# Changing a minibinder against a nucleotidyltransferase domain-containing protein

The target is a nucleotidyltransferase domain-containing protein from Chloroflexota.

Target sequence: MTTISPERMHAYREGARRRHAQQKHQIDVRRRRAWVVARETAKLLRTKYGATQVFVFGSLAHGHWFGSRSDIDVAAVGIAPEAYWQAWRDLDQIDHSLKIDLIALESAPDSLRRQIAEEGVEL

Starting binder sequence: SYQEAREALYDLASELIEKYNLNRRARRLVGKGAQQAHLALREGRDPERVFRSFREFIEEVAASQ

Folding the sequences together gives this model.
Amino acid sequence: MTTISPERMHAYREGARRRHAQQKHQIDVRRRRAWVVARETAKLLRTKYGATQVFVFGSLAHGHWFGSRSDIDVAAVGIAPEAYWQAWRDLDQIDHSLKIDLIALESAPDSLRRQIAEEGVEL
Amino acid sequence: SYQEAREALYDLASELIEKYNLNRRARRLVGKGAQQAHLALREGRDPERVFRSFREFIEEVAASQ
């Protein structure tokens, strides 16, 4: 077992704290960007696709840790099924690093509808 | 991964809609099928089975249009 000097151990701990602080900052930046993207999504779905209600749900909505690769979970009411595929393509163009997982609320099972009712944020 | 499967799902739908020049009624059926396939992937169903079923569905719709 290698013994590490007090000075070297201090340097390791300082480096770890800096890396942790940088990670927290990057997550916060990404979370703020995710809310901007979600609002743009809702506007597009309403104006182009006739959505009458749009919700954010999942990790973004309940504030429980939003990782660097987390999708933005969005549920919408009122998108015609024949337009659903095109809506996905349009949403994919809003931000190349933040992907939207679009759920048609009319097609969602009861458990998912209940989750959205409990934790969803209407935009 | 789920994200890769989801992206592949709408690529498949786009490809087959163009391939069969699906009319409006057929595209509506494909849209409903895509919503169900997406939910199946989200539930963790086997992507190969989901894709096979979805492709077969679209081909039946195309044959009937």

All structures and outcomes here are computed predictions, and none has been tested in the laboratory.

## Step 1. What does H38F do in the binder's second helix?

Prediction: The variant ranks far worse than the start, which remains the running best. H38 hydrogen-bonds to the target's Y84, D101 and L102 backbone, and rests against W88 and I103. Phenylalanine keeps a flat ring but lacks the nitrogens needed for those bonds, a likely reason for the loss. The variant cannot be placed reliably on the target.

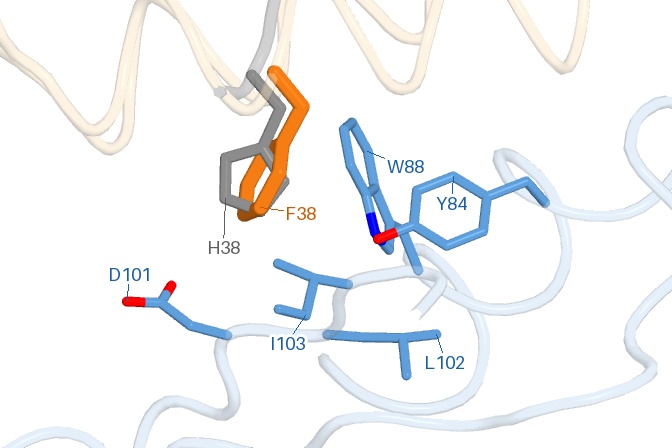
H38F, with the old side chain in gray, the new one in orange and target residues Y84, W88, D101, L102 and I103 in blue. Only one of the repeated predictions is pictured each time, with dashes for its possible hydrogen bonds; the description keeps to bonds found in a majority of the models.

## Step 2. How does G31E, in the same helix, fare?

Prediction: Predicted affinity falls sharply, and the change is dropped. G31 only grazes the target's P81 and Y84, and with glutamate the binding arrangement becomes uncertain. Having no side chain, glycine may let the helix approach closely, whereas glutamate adds bulk and a negative charge near the target's E82.

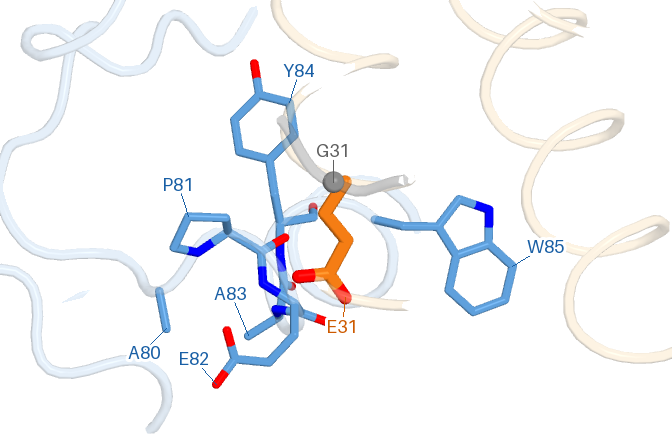
G31E laid onto the earlier design's pose, with target residues A80 through W85.

## Step 3. What follows from I17V in the first helix?

Prediction: This variant is predicted to bind better and becomes the running best. I17 has no consistent contact with the target, but valine, one carbon smaller, lies against the target's W85. The binder's A13 now meets that ring too, suggesting that the shorter side chain lets the helix settle against the tryptophan.

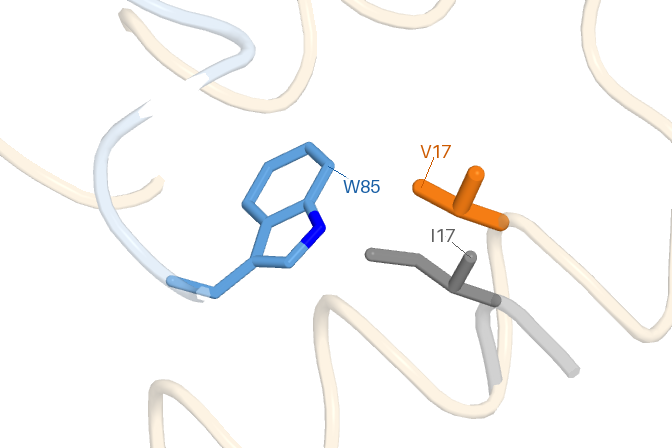
I17V beside the target's W85.

## Step 4. What happens when R24A, H38Y and R42H are combined?

Prediction: Together these second-helix changes are predicted to be highly damaging, and none is kept. In the running best, R24 brushes the target's E82, while H38 contacts the target's W88 and I103 and hydrogen-bonds to D101. The binder's R42 lies against the target's F57 and forms salt bridges with D73 and D101.

No dependable complex emerges for the variant. Tyrosine may be too large at 38, and histidine at 42 lacks arginine's reach and steady charge, but the three effects cannot be separated.

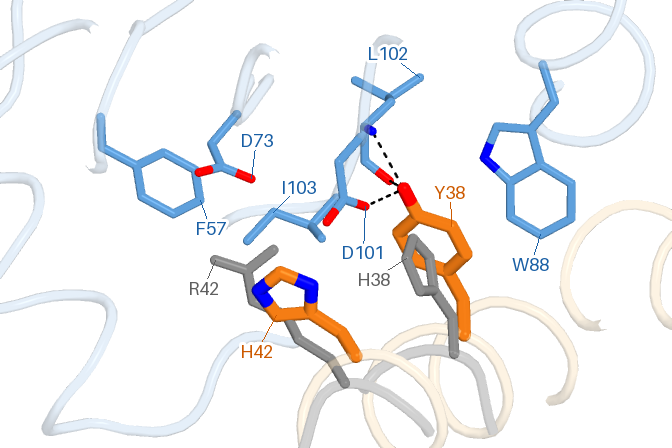
H38Y and R42H among target residues F57, D73, W88, D101, L102 and I103.

## Step 5. How does L39W affect the design?

Prediction: It ranks far worse, so leucine stays. From the second helix, L39 fits against the target's I103, S107 and P109. Tryptophan is also hydrophobic, but its rigid double ring probably needs more room than this patch offers. The variant's position is too uncertain to confirm a clash.

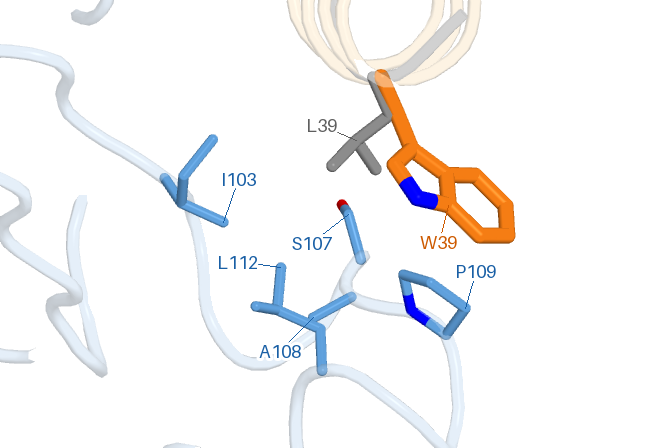
L39W overlaid on the earlier design's pose, with target residues I103, S107, A108, P109 and L112.

## Step 6. What does V17Y do in the first helix?

Prediction: The change is predicted to be tolerated, ranking about the same, and the running best keeps valine. Tyrosine does not maintain V17's contact with the target's W85, and the binder's V30 also loses touch with that ring. The contacts do not explain why these losses cost so little.

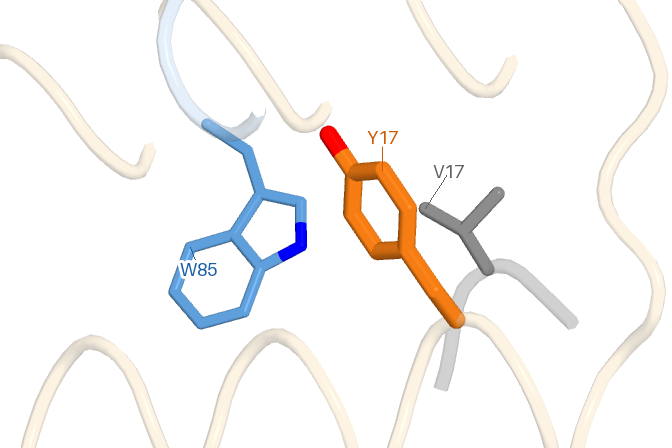
V17Y with the target's W85.

## Step 7. What is the effect of adding a methyl group with G31A?

Prediction: The variant is predicted to bind worse, and glycine is retained. G31 lightly touches the target's P81, E82 and W85, while alanine makes fuller contact with P81 and W85. More contact need not mean a better fit. Both alanine and the larger glutamate lose ground here, which suggests that the helix passes too close to the target to accommodate a side chain comfortably.

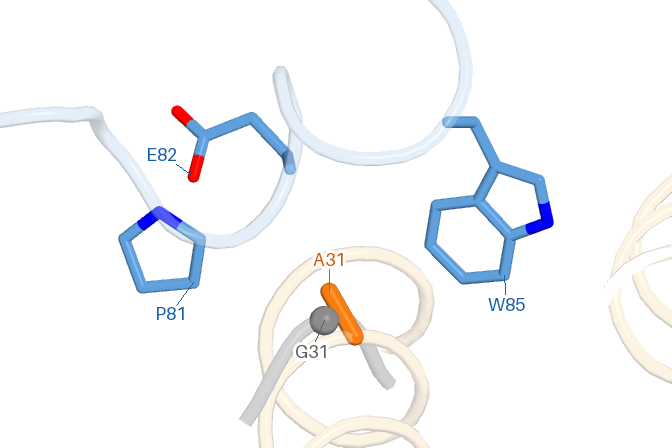
G31A next to target residues P81, E82 and W85.

## Step 8. How does the design respond to Y10E?

Prediction: Predicted affinity falls steeply, leaving the running best as it is. Y10, in the first helix, nestles against the target's W85 and W88. Glutamate replaces a broad aromatic surface with a charge that prefers water, probably a poor match for two tryptophans. No convincing bound arrangement is found for it.

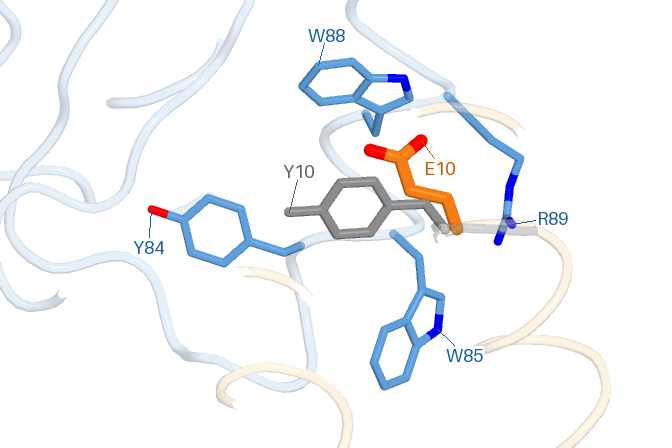
Y10E laid onto the earlier design's pose, with target residues Y84, W85, W88 and R89.

## Step 9. What comes of A40K in the second helix?

Prediction: The change is predicted to be advantageous and joins I17V in the running best. Neither alanine nor lysine keeps any regular contact with the target, although the binder's Q35 gains packing against the target's S107. The benefit may be indirect, through the helix or the binder's surface charge, but the contacts leave the cause open.

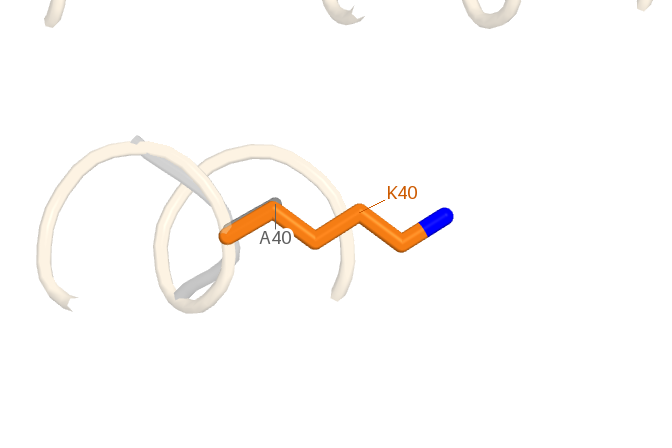
A40K, with no target residue close enough to be drawn.

## Step 10. Where does Q35I leave the design?

Prediction: It ranks about level with the running best and is not carried forward. Q35, in the second helix, lies against the target's Y84, A104 and S107 and hydrogen-bonds to S107. Isoleucine keeps Y84 and A104, and trades S107 for P81. Elsewhere, the binder's R42 gains contact with the target's I103, while the binder's Q36 loses its bond to the S107 backbone. Added nonpolar packing may offset the lost hydrogen bonds.

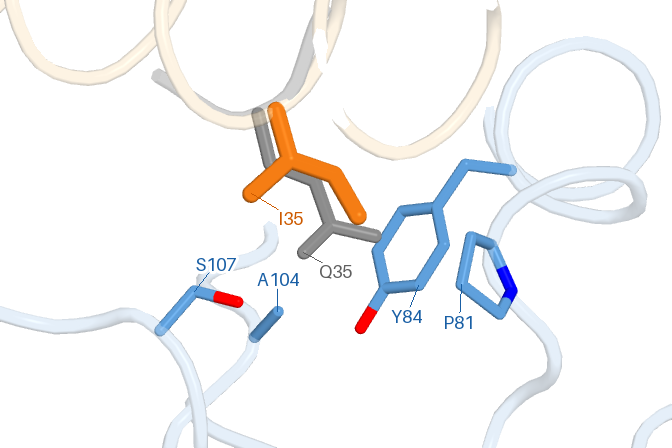
Q35I among target residues P81, Y84, A104 and S107.

## Step 11. What does Q36Y do one position along?

Prediction: The variant is predicted to bind far worse and is set aside. Q36 hydrogen-bonds to the backbone of the target's S107, and with tyrosine the binder has no well-defined placement. A stiff aromatic side chain probably cannot reproduce the geometry of glutamine's flexible amide.

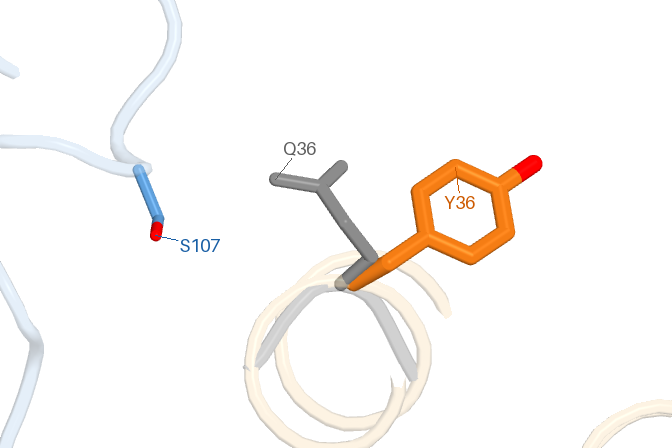
Q36Y overlaid on the earlier design's pose, beside the target's S107.

## Step 12. How do R6K, S14D and N21R fare together?

Prediction: Predicted affinity rises, and all three enter the running best. In the first helix, R6 forms salt bridges with the target's D71 and D101 and touches W88. Lysine gives up D71, keeps the other two partners and adds a hydrogen bond to the target's I100 backbone. The binder's S14 rests on the target's W85 and hydrogen-bonds to R89, whereas aspartate hydrogen-bonds to W85 and forms a salt bridge with R89. Binder position 21, in a loop, makes no lasting target contact either way.

Nearby, the binder's Y10 gains hydrogen bonds with the target's Y84 and R89, the latter a backbone bond. The binder's Q3 shifts its packing from the target's D71 to K99, and the binder's L39 loses contact with the target's I103 and S107. The new polar pairings plausibly help, but no single change can take the credit.

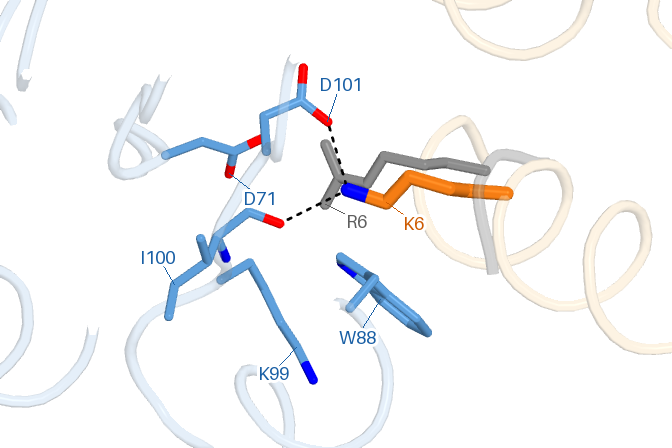
R6K with target residues D71, W88, K99, I100 and D101.

## Step 13. What is the result of H38I?

Prediction: It is predicted to be severely damaging, so histidine stays. H38 hydrogen-bonds to the target's Y84, D101 and L102 backbone, while isoleucine merely skims I103. The binder's Y10 also loses its contacts with the target's Y84. Together with H38F, this suggests that the site needs precisely placed polar atoms, which hydrophobic bulk cannot replace.

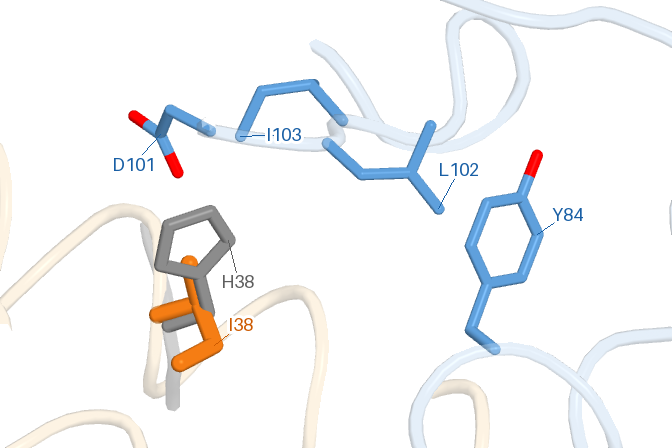
H38I among target residues Y84, D101, L102 and I103.

## Step 14. What happens when E7D shortens a side chain in the first helix?

Prediction: The variant ranks far worse and is not kept. Both acids sit near the like charge of the target's D92, but only glutamate rests against W88. Hydrogen bonds from the binder's Q3 and Y10 to the target's D71 and Y84, respectively, also disappear, although the binder's H38 gains contact with W88. Aspartate seems to keep the repulsion while losing the packing that compensates for it.

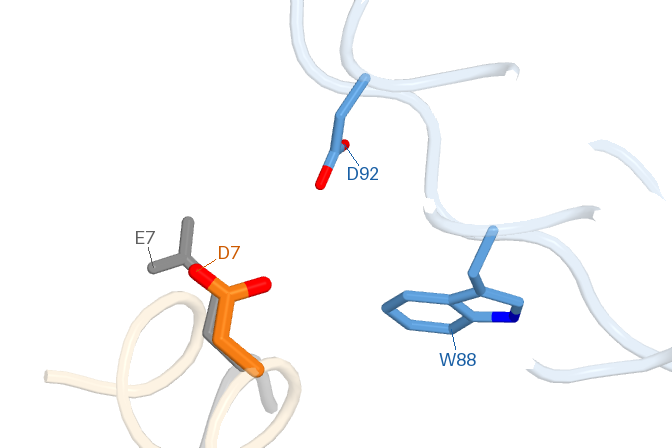
E7D with target residues W88 and D92.

## Step 15. How does the charge reversal K32E play out?

Prediction: Predicted affinity is essentially unchanged, and the running best keeps lysine. Either residue at this second-helix position leans against the target's P81. That contact probably uses the hydrocarbon stretch the two side chains share, so the charge at the tip matters little.

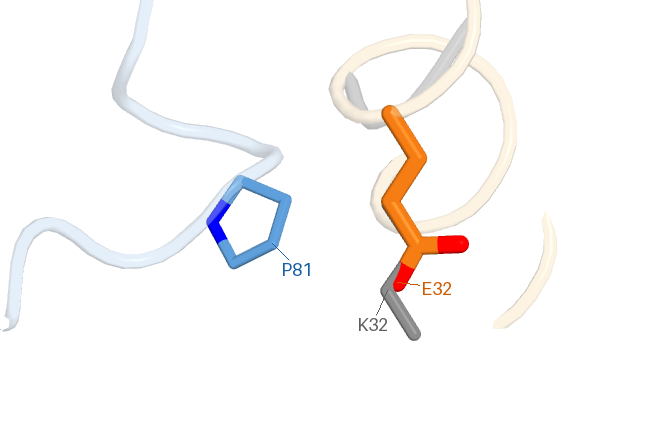
K32E beside the target's P81.

## Step 16. What does R27A do early in the second helix?

Prediction: The variant is predicted to bind much worse, and arginine is retained. R27 has only glancing contact with the target's E82 and W85, while alanine meets Y84 instead. Across the binder, Q3 loses the target's K99, K6 its salt bridge to the target's D101, and E7 its contact with the target's W88. The binder's Y10 gains contacts with the target's R89 and D92.

These scattered effects suggest that the binder shifts on the target. The light contacts of R27 do not by themselves explain why.

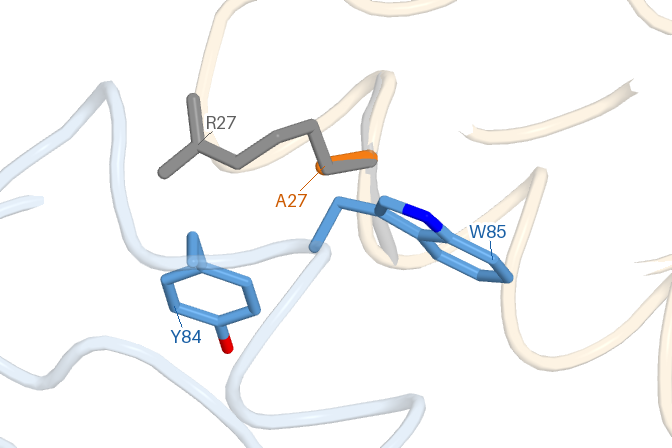
R27A with the old binder laid onto the new pose, showing target residues Y84 and W85.

## Step 17. How does Q35R compare with the running best?

Prediction: It ranks far worse and is discarded. Q35 fits against the target's Y84, A104 and S107, with a hydrogen bond to the last, and the arginine variant yields no trustworthy complex. Since isoleucine is tolerated without that bond, arginine's length or charge is the likelier problem.

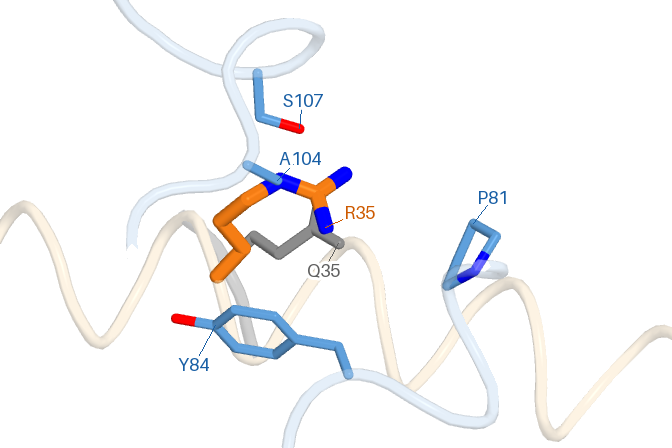
Q35R laid onto the earlier design's pose, with target residues P81, Y84, A104 and S107.

## Step 18. What is the effect of Q36L?

Prediction: Predicted affinity falls a long way, so glutamine stays. Leucine only brushes the target's S107 and cannot make glutamine's hydrogen bond to its backbone. The binder's K6 and E7 lose contact with the target's W88, and the binder's Y10 loses its bond to the target's Y84. New contacts from the binder's L9, Y10 and R28 to the target's W88, R89 and P81, respectively, do not make up the difference. With tyrosine also damaging, the amide at 36 appears to help hold the binder in place.

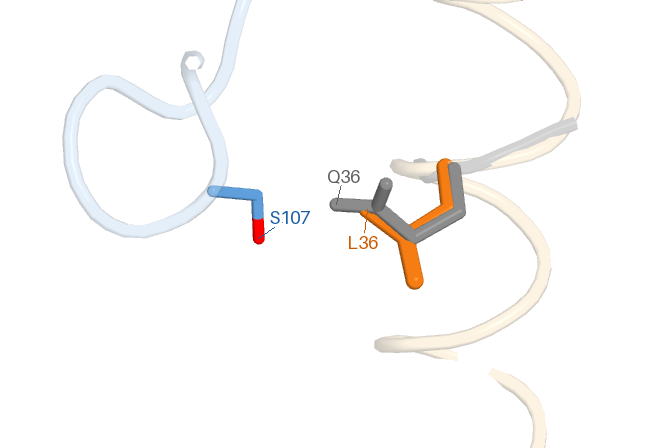
Q36L beside the target's S107.

## Which design ranks best overall?

The design from step 12 ranks best, carrying R6K, S14D, I17V, N21R and A40K. It is predicted to bind far better than the start, and its interface is modelled with confidence.

Final binder sequence: SYQEAKEALYDLADELVEKYRLNRRARRLVGKGAQQAHLKLREGRDPERVFRSFREFIEEVAASQ

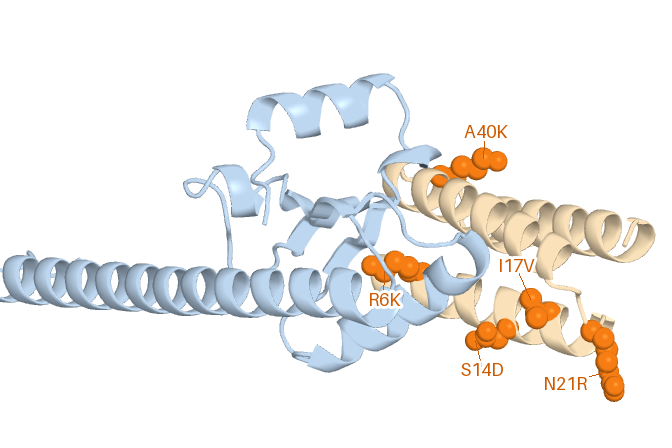
The whole final complex, with the target in pale blue, the binder in pale orange and the side chains that differ from the start as orange spheres.

## What does this target want from a binder?

The predictions favor a first helix that covers the target's W85 and W88, using an aromatic Y10, the reach of E7 and the compact A13 and V17, though tyrosine is tolerated at 17. Around this patch, the binder's K6 pairs with the target's D101, and the binder's D11 and D14 with the target's R89. K6 and D14 are supported only as a set with R21, while K40 is favored without a steady contact of its own.

On the second helix, the predictions favor glycine at 31, arginine at 27, leucine at 39 and the hydrogen-bonding H38 and Q36. The binder's R42 bridges the target's D73 and D101, although it is never changed alone. Position 35 accepts glutamine or isoleucine, and position 32 either lysine or glutamate.

The predictions disfavor added bulk at binder positions 31 and 39, arginine at 35, an acid at 10, shortened side chains at 7 and 27, and hydrophobic replacements for Q36 or H38.